# Side-chain swaps in a minibinder for Aeromonas thiol peroxidase

Target, Aeromonas thiol peroxidase: MSIMSTKKITFLGNPISVIGSSPAIGEKAKDFELINGNLEKVSLNSFDGKKKVVSVFPSIDTPVCASSVKEFNQFAATIENCVVLCVSADLPFAQSRYCGAEGLDNVVMLSTYRNDCFMHDYGTYLNTEPLVGLSARAVFILDEDNKVIYHQLVGELTNEPDYEKIKSIISA

Starting binder: GREEEIEEEYERLRRRFPRYLAENYGDVLRGFSEEARIVVRWAFGRAVRRRLARGERMSDEEFERETRRIIEHMREFKRRQ

Folding the sequences together gives this model.
């Protein structure tokens, strides 16, 4: 079995490992098959011709991660020809329940439910117990042809991504 | 359909988990930060989702075993601090 690259981030200042091969700036992002709120399989090709913000996080079932989705939902409402994809391992019904209850109509929630590849292909797989199998917090910005123009792996798991940087890049 | 059954089972376990923790691990949890308690919930949710993705339910024995495993790993993680 091949060993994918390993990076170190922190949880409350303690080192934890992230495994996988994050696409580099200028590379074409790897395709994926994730599940939307209608239980349909969705690939990256579903969004061809649009800029994409791919926001990845551990779970919608906690306030910290939920705040991130709200921030991106507000941001998405202000940007033309851009889609925001919020990716987590939550079951599709849990994602839909949260979005419905909070009125979040401007993001696409995608689930890695029944997908074993996404976290490795985007370099977000946590490999330190008790976090093994959960996703780190990361953001990727892709252009209309799915080339990576920005990415951030959040260095402390409890921190939010750099929203101002992300907004600045998309608005340029 | 089957996705509705998965949703029902997930919700059953999600409601049970905090009660089970309070009853069996209350003293341990009082020693955990809020962030550590969040990770415990993330790890539990992931363990449940893995079983449900395989079409499996989580028996009471498996529920208790997974909860113990998660708590033990979090305690070990804290000791390394």
């Amino acid at each position: 079995m091949s060993i994918m690259s390993t990076k170190k981030i922190t949880f409350l200042g303690n080192p934890i490992s992230v495994i996988g091969s994050s696409p580099a700036i200028g590379e074409k992002a790897k395709d994926f098959e994730l599940i939307n709120g209608n239980l349909e399989k969705v690939s990256l090709n579903s969004f061809d011709g649009k800029k994409k913000v791919v926001s990845v996080f551990p779970s919608i079932d906690t306030p910290v991660c939920a705040s991130s989705v709200k921030e991106f939902n507000q941001f998405a409402a202000t940007i033309e020809n851009c889609v925001v994809l919020c990716v987590s391992a939550d079951l599709p019904f849990a994602q839909s329940r949260y979005c419905g209850a909070e009125g979040l109509d401007n993001v696409v929630m995608l689930s890695t439910y029944r997908n074993d590849c996404f976290m490795h292909d985007y370099g977000t797989y946590l490999n330190t117990e008790p976090l093994v199998g959960l996703s780190a917090r990361a953001v990727f910005i892709l252009d209309e042809d799915n080339k990576v123009i920005y990415h951030q792996l959040v260095g402390e798991l409890t921190n939010e991504p750099d929203y101002e940087k992300i907004k600045s890049i998309i608005s340029a | 359909g089957r996705e509705e059954e998965i949703e029902e089972e997930y919700e059953r376990l999600r409601r049970r988990f905090p009660r089970y923790l309070a009853e069996n691990y209350g003293d341990v949890l009082r020693g955990f930060s809020e962030e550590a308690r969040i990770v415990v919930r993330w790890a539990f949710g992931r363990a449940v989702r893995r079983r449900l993705a395989r079409g499996e339910r989580m028996s009471d024995e498996e529920f208790e075993r997974e909860t113990r495993r998660i708590i033990e790993h979090m305690r070990e993680f804290k000791r390394r601090q």

All structures and binding outcomes here are computer predictions, not measurements.

## R14S + H73Y

With R14S + H73Y, the modelled interaction gets much weaker than in the starting design, which remains the parent. On binder helix 1, S14 gives up the arginine's faint contact with target D61. On helix 3, Y73 lies against target E129 and P130 as histidine did. Binder E3 also loses its salt bridge to target R114. These modest changes do not single out a cause.

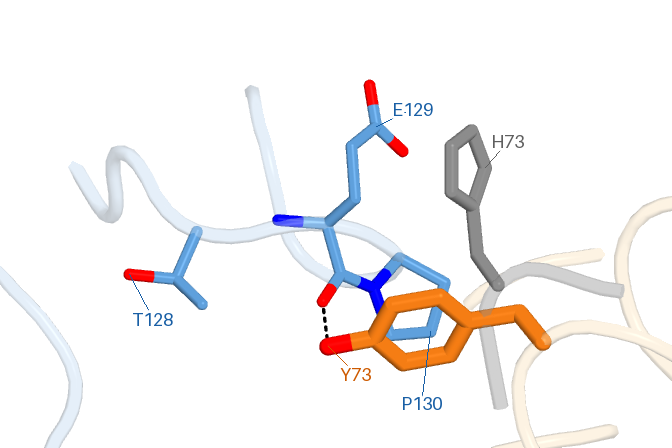
H73Y beside target T128, E129 and P130, with the old side chain gray, the new one orange and target residues blue. These views use one predicted model apiece and draw its polar contacts as dashes; the text counts only contacts that most of the models share.

## R49K + H73L

R49K + H73L is inferior by the score and is dropped. R49, on binder helix 2, touches target L91, forms a salt bridge with D90 and hydrogen-bonds to the A89 backbone. Lysine keeps only the L91 contact, so equal charge does not guarantee equal interactions. Binder L73 still meets target E129 and P130.

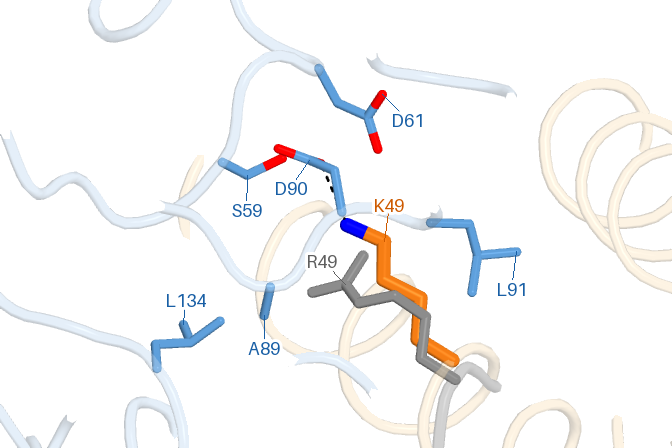
R49K near target A89, D90 and L91.

## W42K + A53V

This pair is predicted to diminish binding sharply, and the parent stays. W42, on binder helix 2, sits among target P58, S59, T62, L134 and L157. Lysine gains salt bridges to target D61 and D90 but leaves P58, T62 and L157, and the charges probably cannot replace the buried ring. Binder V53 only grazes target Y113, which alanine rested against.

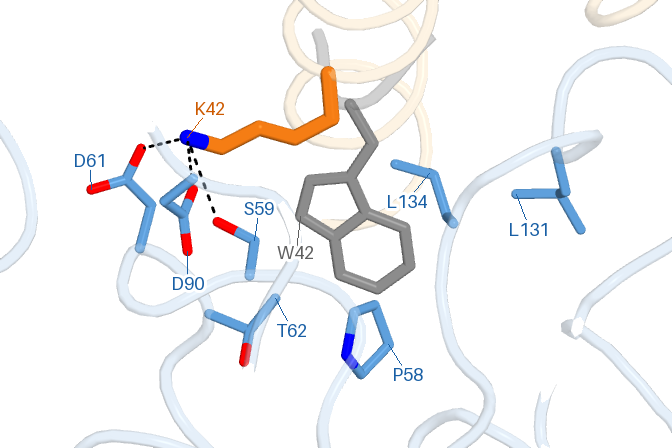
W42K among target P58, S59, D61, T62, D90 and L134.

## E11T + R46N

The modelled interaction is about level after E11T + R46N, so neither swap is kept. Binder T11 loses the glutamate's salt bridge to target R97. Binder N46 stays against target L134, trading contact with G133 for a hydrogen bond to the V132 backbone. Either both original residues are dispensable or the effects cancel.

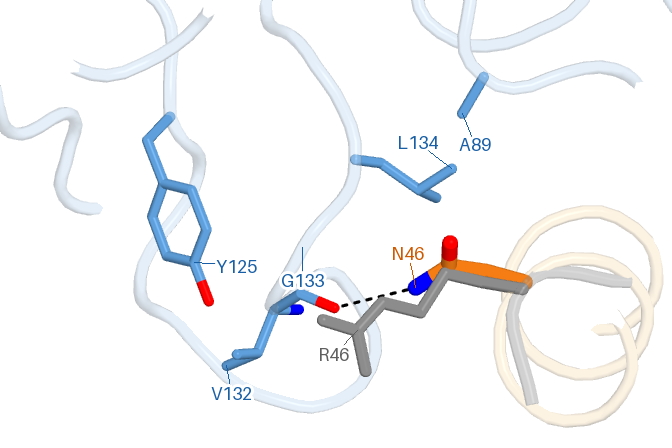
R46N near target V132, G133 and L134.

## R14K + R49V

R14K + R49V is superior by the score and becomes the parent. Binder K14 forms a salt bridge with target D61. Binder V49 gives up the polar bonds to target A89 and D90 and nestles against L91 and Y113, hydrophobic neighbours that plausibly suit a compact nonpolar side chain. Binder R46 also gains a salt bridge to target D116, while E3 loses its bridge to target R114. The credit belongs to the pair.

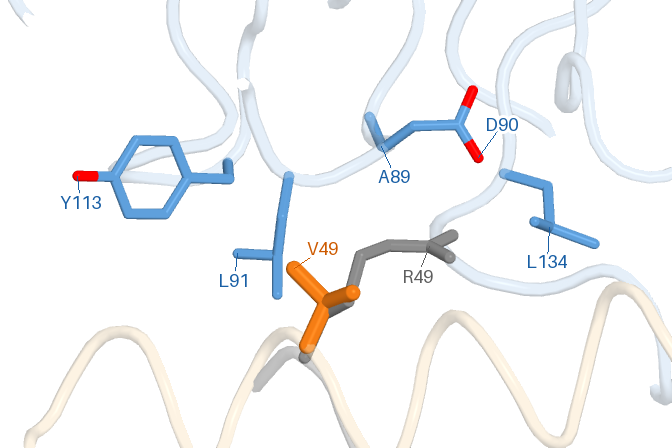
R49V near target A89, D90, L91 and Y113.

## R2E + H73D

Predicted binding hardly moves with R2E + H73D, and the parent is retained. Binder E2 just brushes target R114, where R2 had no lasting contact. In this parent, binder H73 hydrogen-bonds to target E129. Aspartate loses that bond and puts like charges together, though it still touches E129 and P130. The contacts do not explain why this is tolerated.

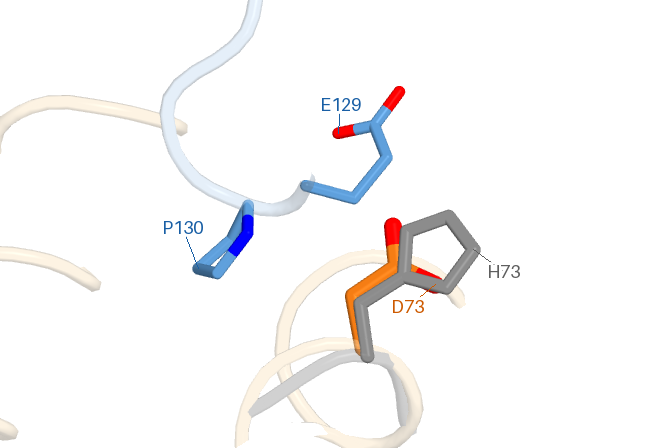
H73D beside target E129 and P130.

## R41S + A53F

The modelled interaction weakens with R41S + A53F, which is set aside. Binder S41 loses a marginal contact with target T62. Binder F53 still meets target Y113, but the pose shifts: binder E35 leaves target F11 and L12, and binder Y10 leaves target F93. The ring may be too bulky for the space alanine occupied.

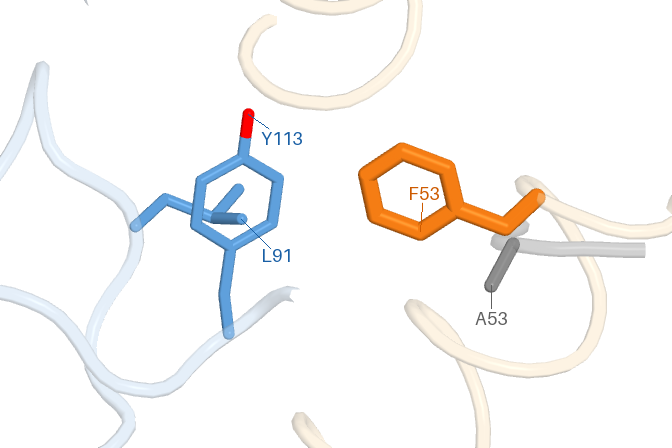
A53F near target L91 and Y113, with the old binder laid onto the new pose.

## V49N + Q81R

V49N + Q81R is predicted to diminish binding and is not carried forward. Binder N49 restores the hydrogen bond to the target's A89 backbone and keeps L91, but loses Y113. At the binder's C-terminus, R81 gives up the glutamine's contact with target N14. The recovered hydrogen bond apparently does not make up for these losses.

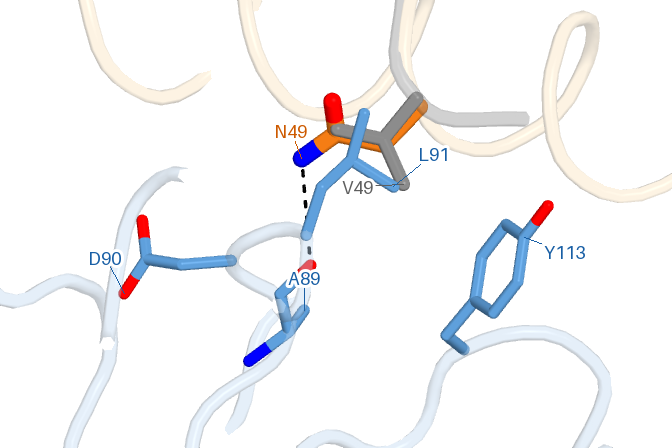
V49N near target A89, L91 and Y113.

## H73Y + Q81Y

By the score, H73Y + Q81Y is inferior to the parent, which stands. Binder Y73 touches target E129 and P130 without the histidine's hydrogen bond, and binder R69 loses its salt bridge to E129. Binder Y81 meets target P15 instead of N14. Disturbed pairing around E129 may contribute, although the aspartate mutant lost the same hydrogen bond at no clear cost.

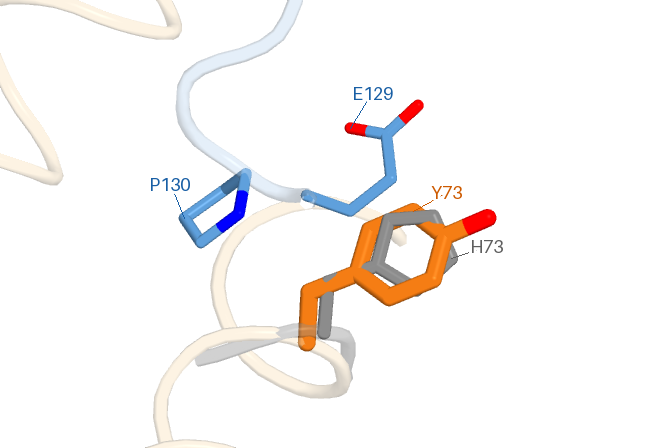
H73Y beside target E129 and P130.

## L52Q + A53L

L52Q + A53L gives a weaker modelled interaction and is discarded. Binder Q52 loses a slight contact with target L91, while L53 rests on target Y113. As with F53, binder E35 leaves target F11 and L12 and binder Y10 leaves target F93, while E3 gains contacts. The recurrence suggests that bulk at position 53 disturbs distant parts of the interface.

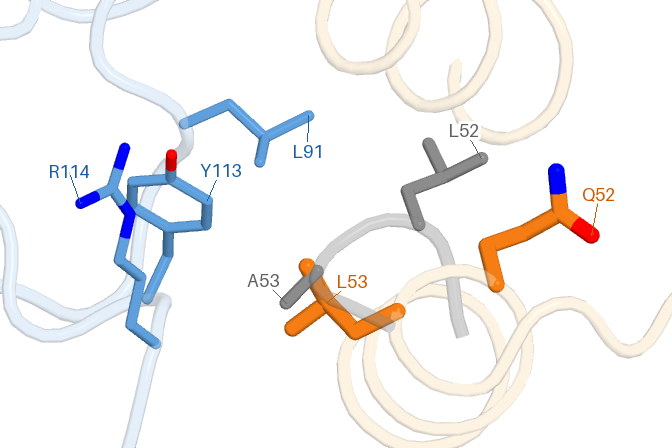
L52Q and A53L near target L91, Y113 and R114.

## A36P + R50Y

Predicted binding falls steeply with A36P + R50Y, leaving the parent in place. Binder P36 touches target L12, but proline lacks a backbone NH and may distort helix 2. Binder Y50 loses the arginine's salt bridge to target D116, and R46 loses its bridge there too. Binder V49 also parts from target Y113. Either swap could be responsible.

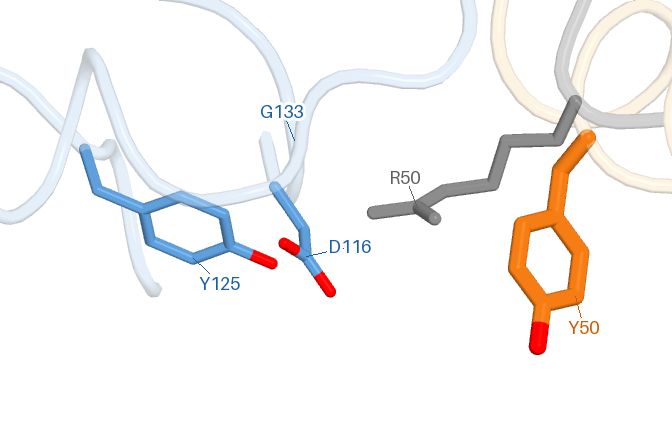
R50Y near target D116, Y125 and G133.

## Y10E + Q81D

The score is essentially unchanged by Y10E + Q81D, so the parent continues. Binder E10 keeps target L91 and exchanges the tyrosine's F93 contact for a salt bridge to R97. Binder I6 picks up target F93, perhaps compensating. Binder D81 keeps only a light touch on target N14.

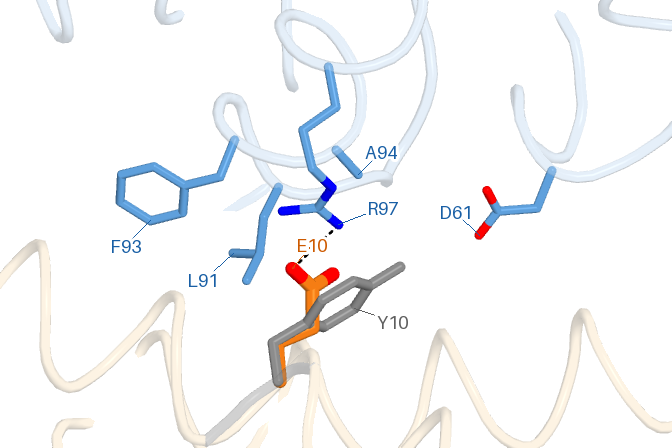
Y10E near target L91, F93 and R97.

## R46L + K78L

R46L + K78L is predicted to boost binding and becomes the parent. Binder L46 stays against target G133 and L134, shedding the arginine's salt bridge to D116 and hydrogen bond to the G133 backbone. Leucine may cover this patch without the cost of partly burying a charge. Position 78 has no persistent target contact before or after, but an indirect effect through helix 3 cannot be excluded.

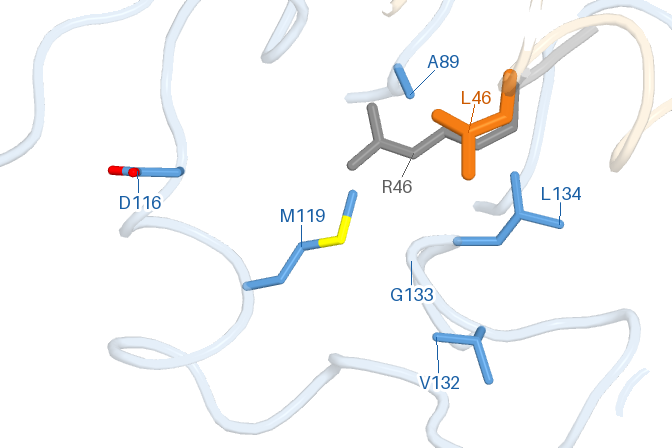
R46L near target D116, G133 and L134.

## I38E + M74F

The modelled interaction gets far weaker with I38E + M74F, and both swaps are dropped. Binder E38 keeps the contact with target T62 and adds a hydrogen bond, while binder F74 reaches target F11 as well as P130. However, binder E35, W42 and F77 lose target F11, L131 and T128 respectively. A partly buried carboxylate or a crowding ring could outweigh the gains.

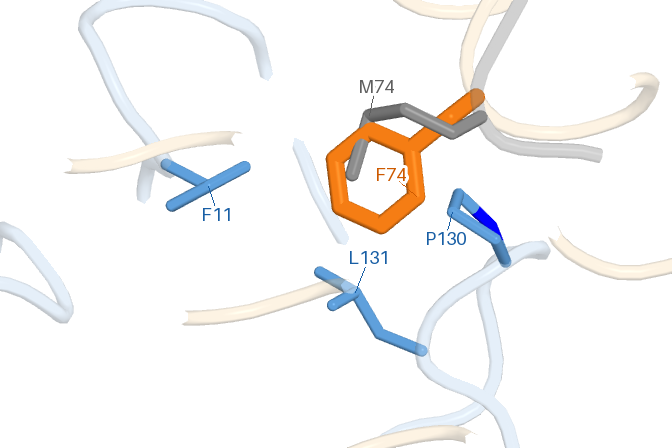
M74F beside target F11, P130 and L131.

## K14S + E35L

K14S + E35L is markedly inferior by the score and is not adopted. Binder K14 only skims target D61 in this parent, and serine loses even that. Binder L35 keeps target L12 and T158 but loses F11. Both mutants with S14 fare badly, perhaps because serine supports a helix poorly or removes a positive charge near D61, but neither isolates it.

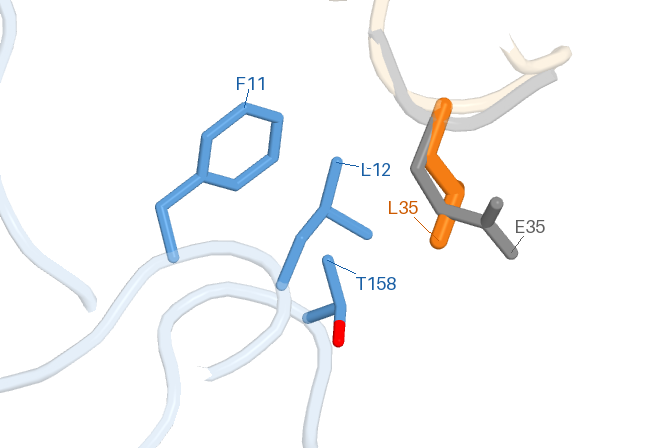
E35L near target F11, L12 and T158.

## R14K + R46L + R49V + K78L

The best design overall carries these swaps. It is far superior to the start by the score, and its interface is predicted with confidence.

Final binder: GREEEIEEEYERLKRRFPRYLAENYGDVLRGFSEEARIVVRWAFGLAVVRRLARGERMSDEEFERETRRIIEHMREFLRRQ

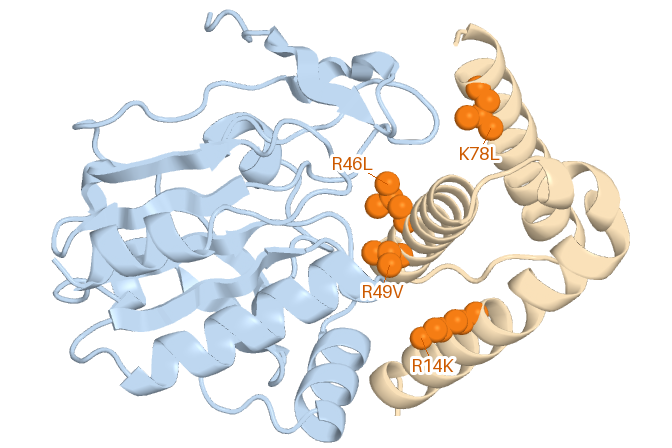
The whole final complex, with the target pale blue, the binder pale orange and side chains that differ from the start as orange spheres.

## What this target wants

The predictions favor a largely nonpolar face on binder helix 2. At its centre, W42 supplies a large ring among target P58, S59, T62, L131, L134 and L157. It is flanked by aliphatic side chains: I38 at target T62, V39 at F11 and L131, L46 at G133 and L134, and V49 at L91 and Y113. Alanine is favored at position 53, also against target Y113.

Around this face, the best design keeps binder E35 at target F11, L12 and T158. From helix 3, H73, M74 and F77 cover target P130, and R69 pairs with target E129. On helix 1, the predictions favor a long basic residue at 14, near target D61, while 10 and 11 appear more tolerant.

Since the swaps come in pairs, the cautions are inferences. The predictions disfavor charge at binder positions 38 and 42, lysine or asparagine at 49, larger residues at 53, serine at 14, tyrosine at 73, phenylalanine at 74, leucine at 35, and proline at 36 together with tyrosine at 50. Overall, they favor well-fitted nonpolar contact along helix 2 over extra salt bridges or hydrogen bonds there.